Reading a nanobody's grip on a TetR-type domain, one swap at a time

The target is the C-terminal domain of a Clostridia transcriptional regulator of the TetR type: MGKNLKFVNEKHEKNYISLINKFVSKINKDIDVVLKLISIDEVYNIAKEYIKGTTIEFKELLNDSRMTNTALFIGELAYSFLIKKFAVKSISSTRNLDTDTRNFIINLLDSYATLDKQKISCA
The binder is a nanobody, and its starting sequence is: QVQLQESGGGLVQPGGSLRLSCAASGSSISEYSVGWYRQPPGKQREWVATILSKDRTFYADSVKGRFAISRDNAKNTVYLQMNDLKPEDTAVYYCNARRGWDLSWGQGTQVTVSS

Predicted structure:
């Protein structure tokens, strides 16, 4: 049913729209994943202080004392797409996520993996 | 692992000042982002201020202009200078220190603002 890209909640979607408008000139599939992840409200409340133009200061963000372990996991996941090093922690590290956030992340990663495989395999 | 101990709390009249200290041991505080939080009576813990390892600072709106966070690496200590204190600033104040997944909390110090 059309829930593949359903945001966690209305706040998450609002945050994402705000970010995508700023990054329109740089958007690609990896940046889109980054923005979808950091716009999750628990992360975005902190991350918005680290957005400078079209640059995200990830190193400072990931060390911010306000980050919960959940926010840190989501932030590190987003960073892995930015630097294109996909040593992502196993799905078992998501057990402390609420259901809506976990489902969003699972669906996002599944969609990205399918798209990425189609690009690489068909070349 | 860093260990943290808060001090400097006490009873103060409205409009007064206090300086809280967050003393670190076991590791250099210079490598950490350090935050101050407070838990008012019967309420949830709330964020107050943060200082990054590169000394960039952030403040909650309710304390901007009245509170200042600072770091003294030689003393391995982070301070929270609290000026123009109000009854609503009454809380237990905690510090924490974060470096990636390394997160430590102090035990807290009581601040009471009352006439």
């Amino acid at each position: 049913m059309g829930k593949n890209l359903k945001f966690v909640n209305e706040k998450h979607e609002k945050n994402y729209i705000s970010l995508i408008n700023k990054f329109v000139s740089k958007i690609n599939k990896d940046i889109d994943v980054v923005l979808k992840l950091i716009s999750i409200d628990e992360v975005y409340n902190i991350a918005k202080e680290y957005i400078k133009g079209t640059t995200i200061e990830f190193k400072e963000l990931l060390n911010d004392s306000r980050m919960t372990n959940t926010a840190l996991f989501i932030g590190e996941l987003a960073y892995s797409f930015l630097i294109k090093k996909f040593a992502v922690k196993s799905i078992s590290s998501t057990r402390n996520l609420d259901t809506d956030t976990r489902n969003f992340i699972i669906n996002l990663l599944d969609s990205y993996a399918t798209l990425d495989k189609q690009k690489i395999s068909c070349a | 692992q860093v260990q943290l101990q808060e001090s400097g709390g006490g009873l103060v009249q409205p409009g007064g000042s206090l300086r809280l200290s967050c003393a670190a041991s076991g590791s250099s505080i210079s490598e950490y982002s350090v935050g101050w939080y407070r838990q008012p009576p019967g309420k949830q813990r709330e964020w107050v201020a943060t200082i990054l390892s590169k000394d960039r600072t952030f403040y909650a709106d309710s304390v901007k202009g009245r509170f200042a966070i600072s770091r003294d690496n030689a003393k391995n200590t982070v301070y929270l200078q609290m000026n123009d204190l109000k009854p609503e600033d009454t809380a237990v104040y905690y510090c924490n220190a974060r470096r990636g997944w390394d997160l430590s909390w102090g035990q807290g110090t009581q601040v009471t603002v009352s006439s």

Residues are numbered sequentially along each chain, not by an antibody scheme. TetR-family proteins are best known as repressors that release DNA when a small molecule binds.

What does the site offer a binder? One part is a loop, target residues D64 to M67, with N63 beside it. Around it lie helices carrying acidic residues (E49, E60, E76) and a greasier patch (L72, F73). In the starting model, the binder's S33, Y37, T50 and R98 gather around the loop, R56 reaches the acidic side, and W101 lies against N69, L72, F73 and E76. Structures and outcomes here are all computed, not measured, and real binding may differ.

What happens if R98Y and W101D go in together? In the starting design, the current lead, R98 packs against target N63 and S65 and hydrogen-bonds to the backbone of M67. W101 covers N69, L72, F73 and E76, with a hydrogen bond to E76. The pair is predicted to bind far more weakly, so the lead stays. The model finds no reliable placement, leaving no new contacts to read. An acidic residue in place of a broad aromatic, near E76, probably suits the patch poorly, but the two swaps can't be separated here.

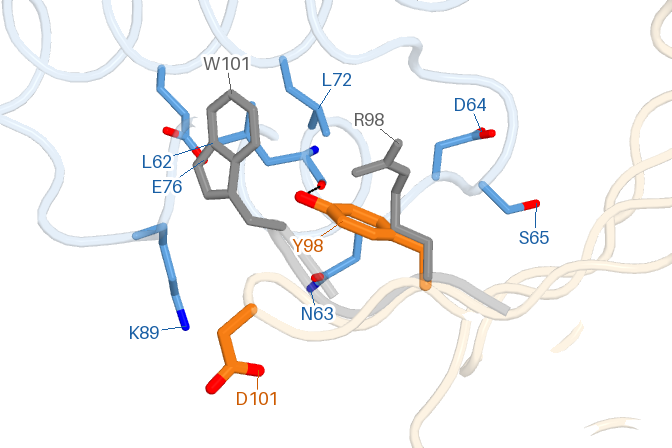
Close-up of R98Y and W101D, old side chains gray, new ones orange and target residues blue (L62, N63, D64, S65, L72, E76 and K89). Only one of the repeated predictions is pictured each time, with dashes for its possible hydrogen bonds; the text goes by what most predictions agree on, which may be fewer bonds.

Can R98 become another positive residue? The next step joins R98K with N96D; N96 only grazes target S65, while R98 holds N63, S65 and the backbone of M67. This version is also predicted to bind far more weakly, and the lead is unchanged. No dependable arrangement emerges. Lysine keeps the charge but not arginine's broad head group, which may matter, though N96D may share the blame.

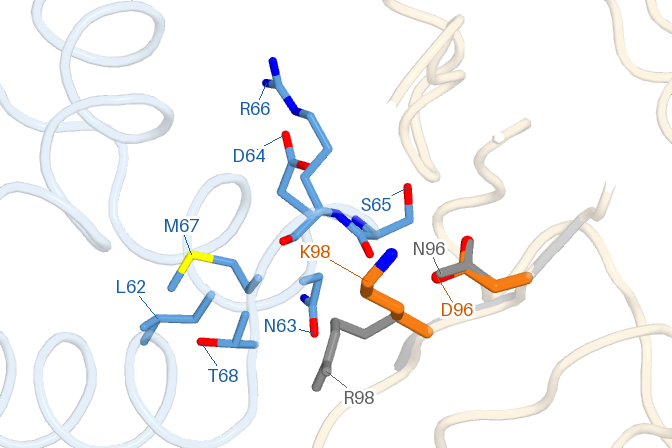
Close-up of R98K and N96D laid onto the earlier design's pose, with target residues L62, N63, D64, S65, R66, M67 and T68.

What of residues that touch nothing? E31D shortens an acidic side chain, and D55G removes one; neither E31 nor D55 has a steady contact with the target. The pair is predicted to bind more tightly, and both swaps are carried forward. D31 and G55 still make no steady contact, so the contacts don't explain the gain, nor show which swap matters.

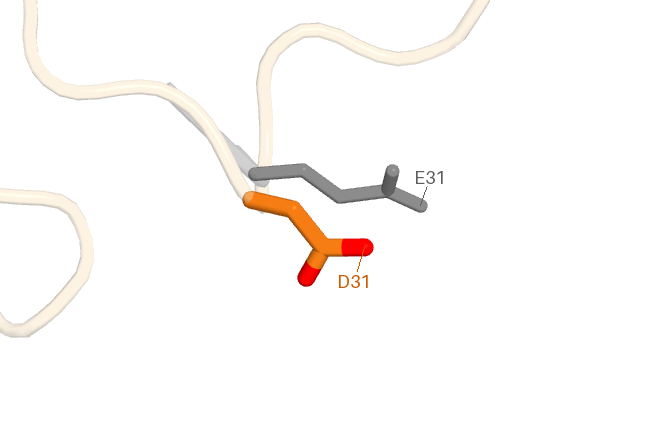
Close-up of E31D, with no target residue near enough to be drawn.

Could the loop accept a longer, charged neighbor? This step pairs S33K with T50V. S33 hydrogen-bonds to the backbone of target N63 and S65 and packs on D64; T50 hydrogen-bonds to S65. The result is predicted to bind far more weakly, so the lead holds. The model gives no trustworthy pose. Valine cannot replace threonine's hydrogen bond, and lysine is much larger than serine; either could be the cause.

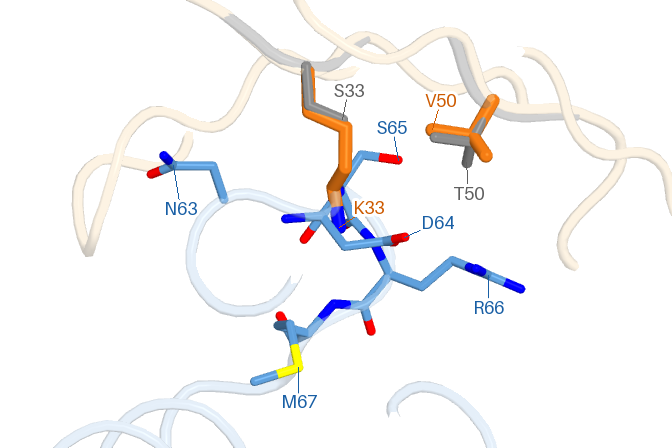
Close-up of S33K and T50V laid onto the earlier design's pose, with target residues N63, D64, S65, R66 and M67.

Then what about going smaller, with S33A and R98N? S33 has the contacts just described, and in the current lead R98 packs on N63, S65 and M67 while bonding to the backbone of D64 and M67. Again the pair is predicted to bind far more weakly, and it is set aside. No settled interface is left to inspect. Both swaps remove reach or hydrogen-bonding ability, a likely but unseparated loss.

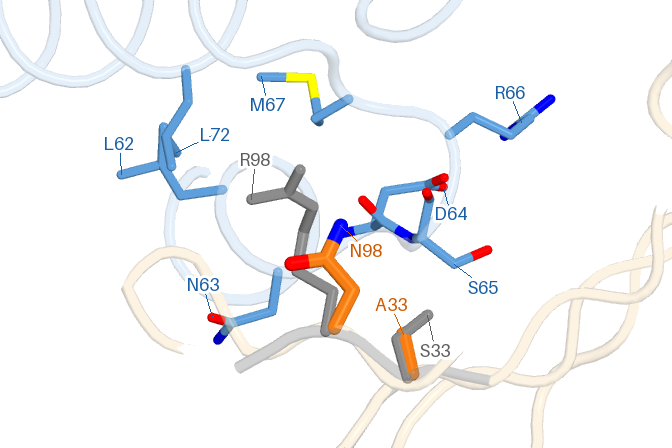
Close-up of R98N and S33A laid onto the earlier design's pose, with target residues L62, N63, D64, S65, R66, M67 and L72.

Does R56 need its charge? R56Y tests this alone. R56 hydrogen-bonds to the backbone of target E49 and forms a salt bridge with E57. With tyrosine, the nanobody is predicted to bind far more weakly, and the lead keeps R56. The new contacts can't be read with confidence. Tyrosine is neutral and cannot form that salt bridge, which is the likeliest reason.

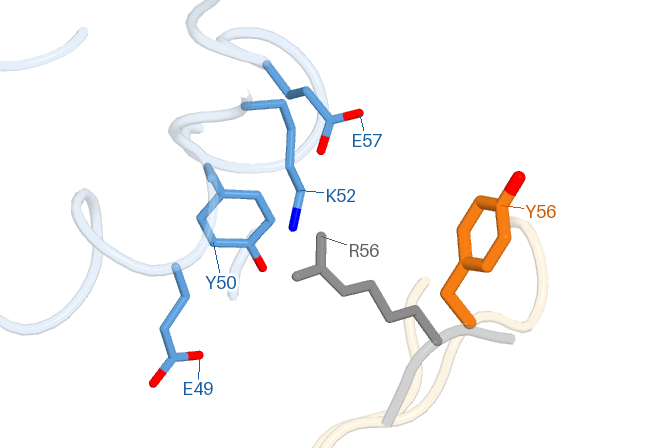
Close-up of R56Y, with target residues E49, Y50, K52 and E57.

Would a flat, greasy ring serve at 98? R98F comes with R99Q. R98 grips the loop as before, while R99 scarcely meets target N63. The double swap is predicted to bind far more weakly and goes no further. Its placement is too uncertain to describe. Phenylalanine lacks arginine's charge and hydrogen bonds, a probable cost next to D64.

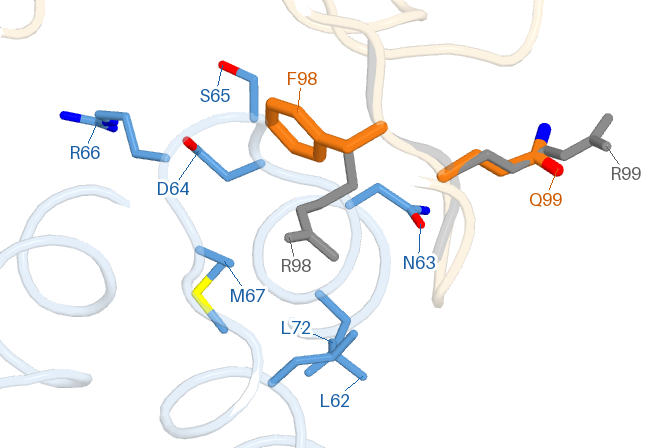
Close-up of R98F and R99Q laid onto the earlier design's pose, with target residues L62, N63, D64, S65, R66, M67 and L72.

What if a greasy contact turns polar? L52N acts on a leucine that packs against target Y50 and E60. It is predicted to bind more tightly, and N52 joins the current lead. N52 itself only brushes Y50 and E60, but the binder's K54 now packs on E60 and forms a salt bridge with it. R98 also packs on D64, while S33 gives up its bond to the backbone of N63. The new pairing of opposite charges may outweigh the lost leucine contact.

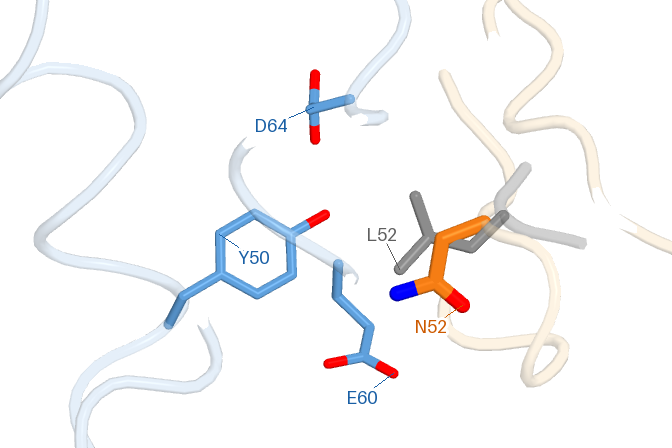
Close-up of L52N, with target residues Y50, E60 and D64.

Is R99 worth changing by itself? R99H replaces a residue that lies at the edge, just reaching target N63. The two versions are predicted to bind about equally well, so the lead is kept. H99 is just as peripheral, and R98 loses its packing on S65. A residue with so little contact probably has little to lose.

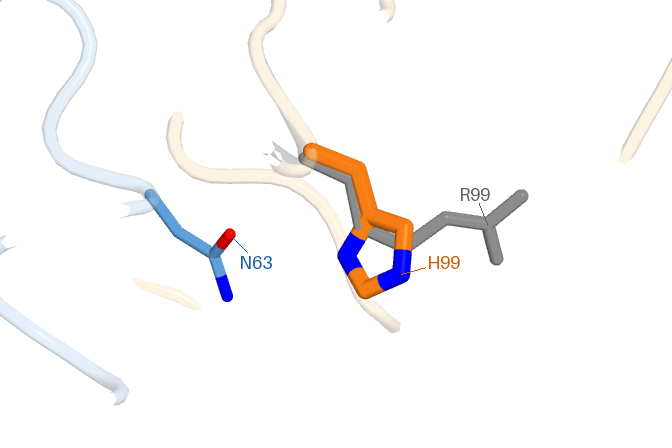
Close-up of R99H, with target residue N63.

Can one step trade charge for a small polar group at one position and add bulk at another? R56T and N96W do so. In the current lead R56 bonds to the backbone of E49 and forms a salt bridge with its side chain, though target K52, also positive, is close. N96 hydrogen-bonds to the backbone of S65. Together the swaps are predicted to bind far more weakly, and neither is kept. T56 has no steady contact and W96 only skims S65. Y37 trades its bond to the S65 side chain for one to the backbone of R66, and R98 loses its bond to the backbone of D64. Threonine's lack of charge probably hurts, but W96 may too.

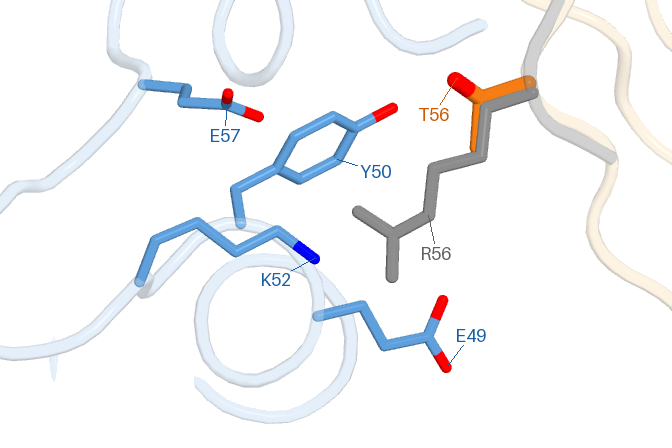
Close-up of R56T, with target residues E49, Y50, K52 and E57.

How much room is there at S33? S33N is a modest enlargement that stays polar. S33 now packs on target D64 and S65 and bonds to the backbone of S65. The swap alone is predicted to bind far more weakly, so serine remains. N33 bonds instead to the backbone of N63 and packs on N63 and D64, losing S65; F58 also stops packing on R66. The extra size may push the contact off S65.

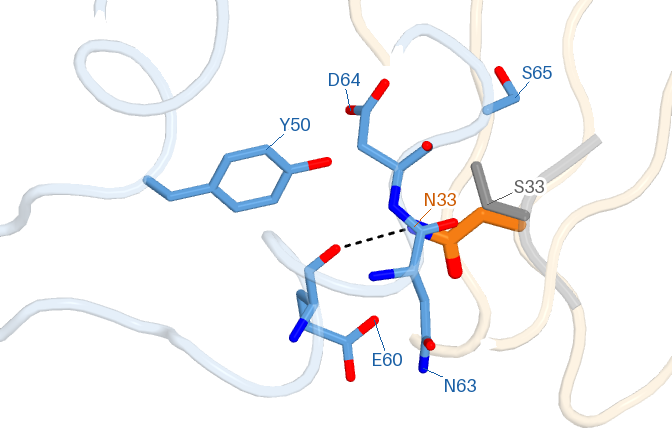
Close-up of S33N, with target residues Y50, E60, N63, D64 and S65.

Does T50 earn its place? T50G is joined by R99K; T50 hydrogen-bonds to target S65, and R99 is marginal near N63. The pair is predicted to bind more weakly, and the lead stands. G50 touches nothing steadily, and K99 is as marginal as R99 was. Y37 loses its bond to the S65 side chain, and S33 moves its bond from the backbone of S65 to that of N63, no longer packing on S65. Glycine has no side chain to make T50's bond, which probably loosens the hold on S65.

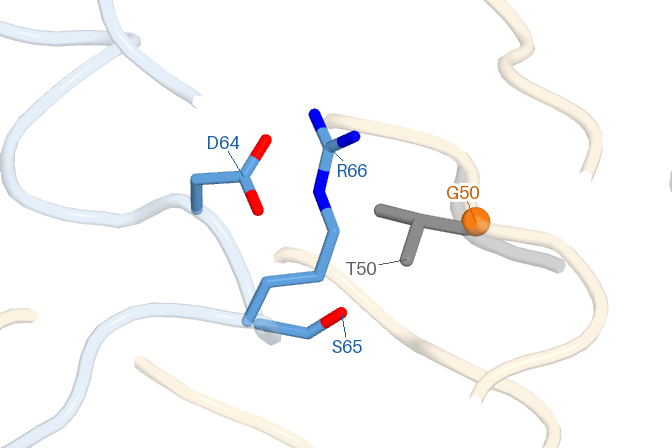
Close-up of T50G, with target residues D64, S65 and R66.

Might a long positive side chain at 33 exploit nearby D64? S33R asks this alone, replacing a serine that rests on D64 and S65 and bonds to the backbone of S65. It is predicted to bind far more weakly, and is dropped. No credible pose appears. Arginine's size probably costs more than its charge could gain.

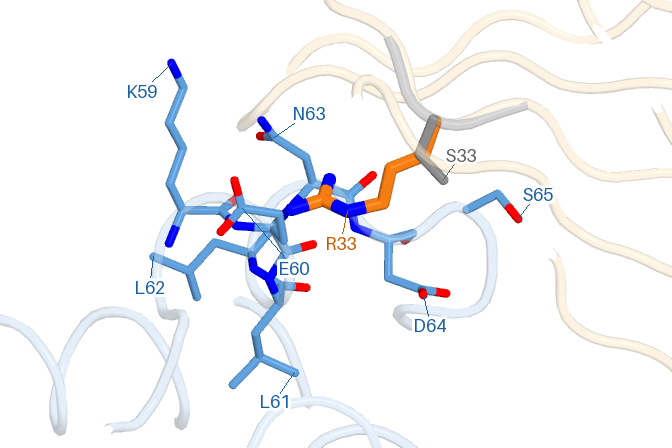
Close-up of S33R laid onto the earlier design's pose, with target residues K59, E60, L61, L62, N63, D64 and S65.

What does R98Y do without a partner? R98 now packs on target N63, D64, S65 and M67 and bonds to the backbone of D64 and M67. The single swap is predicted to bind far more weakly, leaving R98 in the lead. The model can't place the variant firmly. Tyrosine is polar at its tip but uncharged, so it probably can't replace arginine's mix of charge and hydrogen bonds.

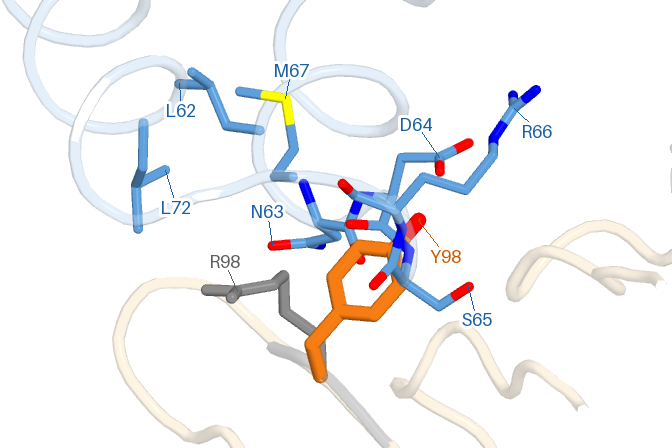
Close-up of R98Y laid onto the earlier design's pose, with target residues L62, N63, D64, S65, R66, M67 and L72.

And a long but neutral residue at 33? S33Q replaces the same serine, with its contacts to D64 and S65. It too is predicted to bind far more weakly, so the lead is untouched. Its interface stays unresolved. Since glutamine carries no charge, size is the likelier problem.

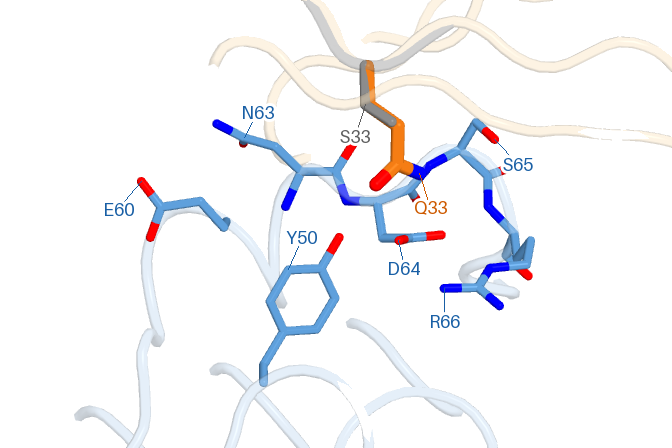
Close-up of S33Q laid onto the earlier design's pose, with target residues Y50, E60, N63, D64, S65 and R66.

Can the charges be rearranged, with S33D and R56K? S33 sits by D64 and S65, while R56 pairs with E49 and bonds to its backbone, close to K52. The combination is predicted to bind far more weakly and is not adopted. No firm contacts can be assigned. D33 would bring a negative charge near D64, a plausible source of repulsion, though R56K could contribute.

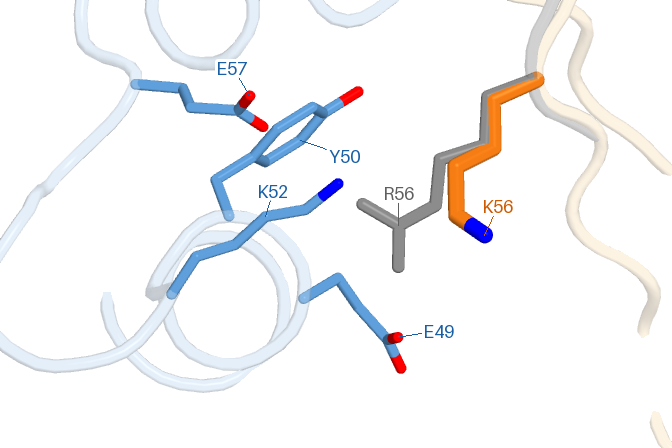
Close-up of R56K laid onto the earlier design's pose, with target residues E49, Y50, K52 and E57.

Can an aromatic ring make more of position 99? R99Y replaces the arginine that hardly meets N63. Predicted binding is essentially unchanged, and the lead stays. Y99 does pack on N63, yet this added contact brings no predicted benefit; the contacts don't say why.

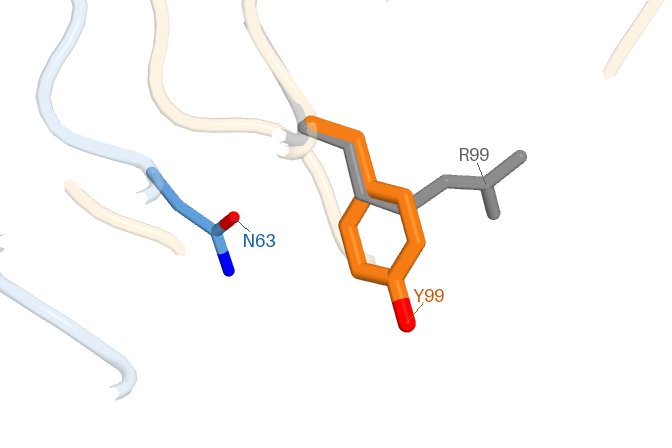
Close-up of R99Y, with target residue N63.

Finally, does a greasy residue belong at 52 after all, with lysine at 98? N52I and R98K are made together. N52 lightly meets Y50 and E60; R98 has its full set of loop contacts. The pair is predicted to bind far more weakly, so neither enters the lead. I52 packs on E60. K98 keeps S65, M67 and the bond to the M67 backbone, but loses N63 and D64. Y37 loses its bond to the S65 side chain, and N96 its bond to the S65 backbone. Lysine's narrower head group may explain the thinner grip, though N52I is not excluded.

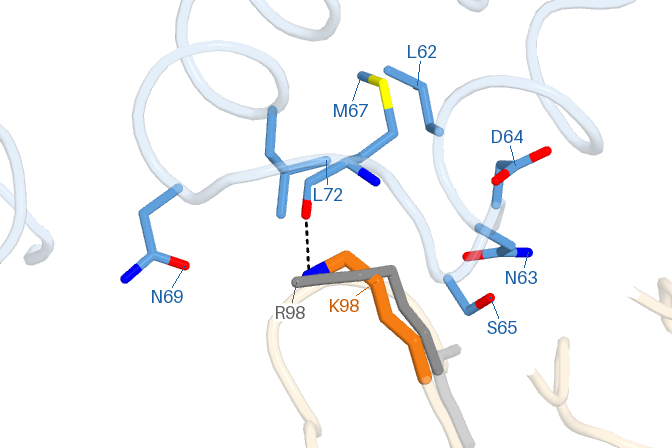
Close-up of R98K, with target residues L62, N63, D64, S65, M67, N69 and L72.

The best design overall carries E31D, L52N and D55G, and is predicted to bind far more tightly than the start: QVQLQESGGGLVQPGGSLRLSCAASGSSISDYSVGWYRQPPGKQREWVATINSKGRTFYADSVKGRFAISRDNAKNTVYLQMNDLKPEDTAVYYCNARRGWDLSWGQGTQVTVSS

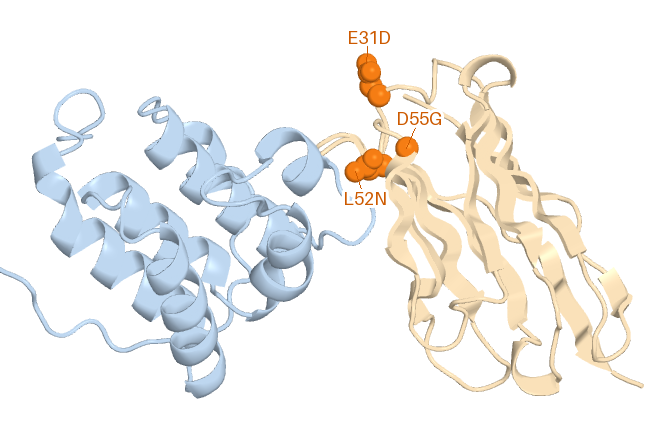
The whole final complex, target pale blue and binder pale orange, with the side chains that differ from the start as orange spheres.

What, then, does this target want from a binder? The predictions favor a close hold on the loop from N63 to M67. At 98 they favor arginine: tyrosine fails alone, and lysine, asparagine and phenylalanine fail in company. At 33 they favor serine, small and polar. Asparagine, glutamine and arginine each fail alone, so bulk is best avoided; lysine, alanine and aspartate were tried only with other swaps. Threonine at 50 appears useful for its bond to S65, but its replacements were never isolated.

On the acidic side, the predictions favor a positive residue at 56, facing E49 and E57. Tyrosine fails there alone; whether lysine could serve is open. Asparagine at 52 is favored over leucine, alongside a K54 salt bridge with E60. W101 covers the greasier patch and E76, so a broad aromatic looks sensible, though its only replacement came with R98Y. N96 bonds to the loop backbone, but its role is likewise untested alone.

Position 99 looks tolerant: histidine and tyrosine change little. Lastly, E31D and D55G show that swaps without direct contacts can accompany a predicted gain, even when the model offers no reason.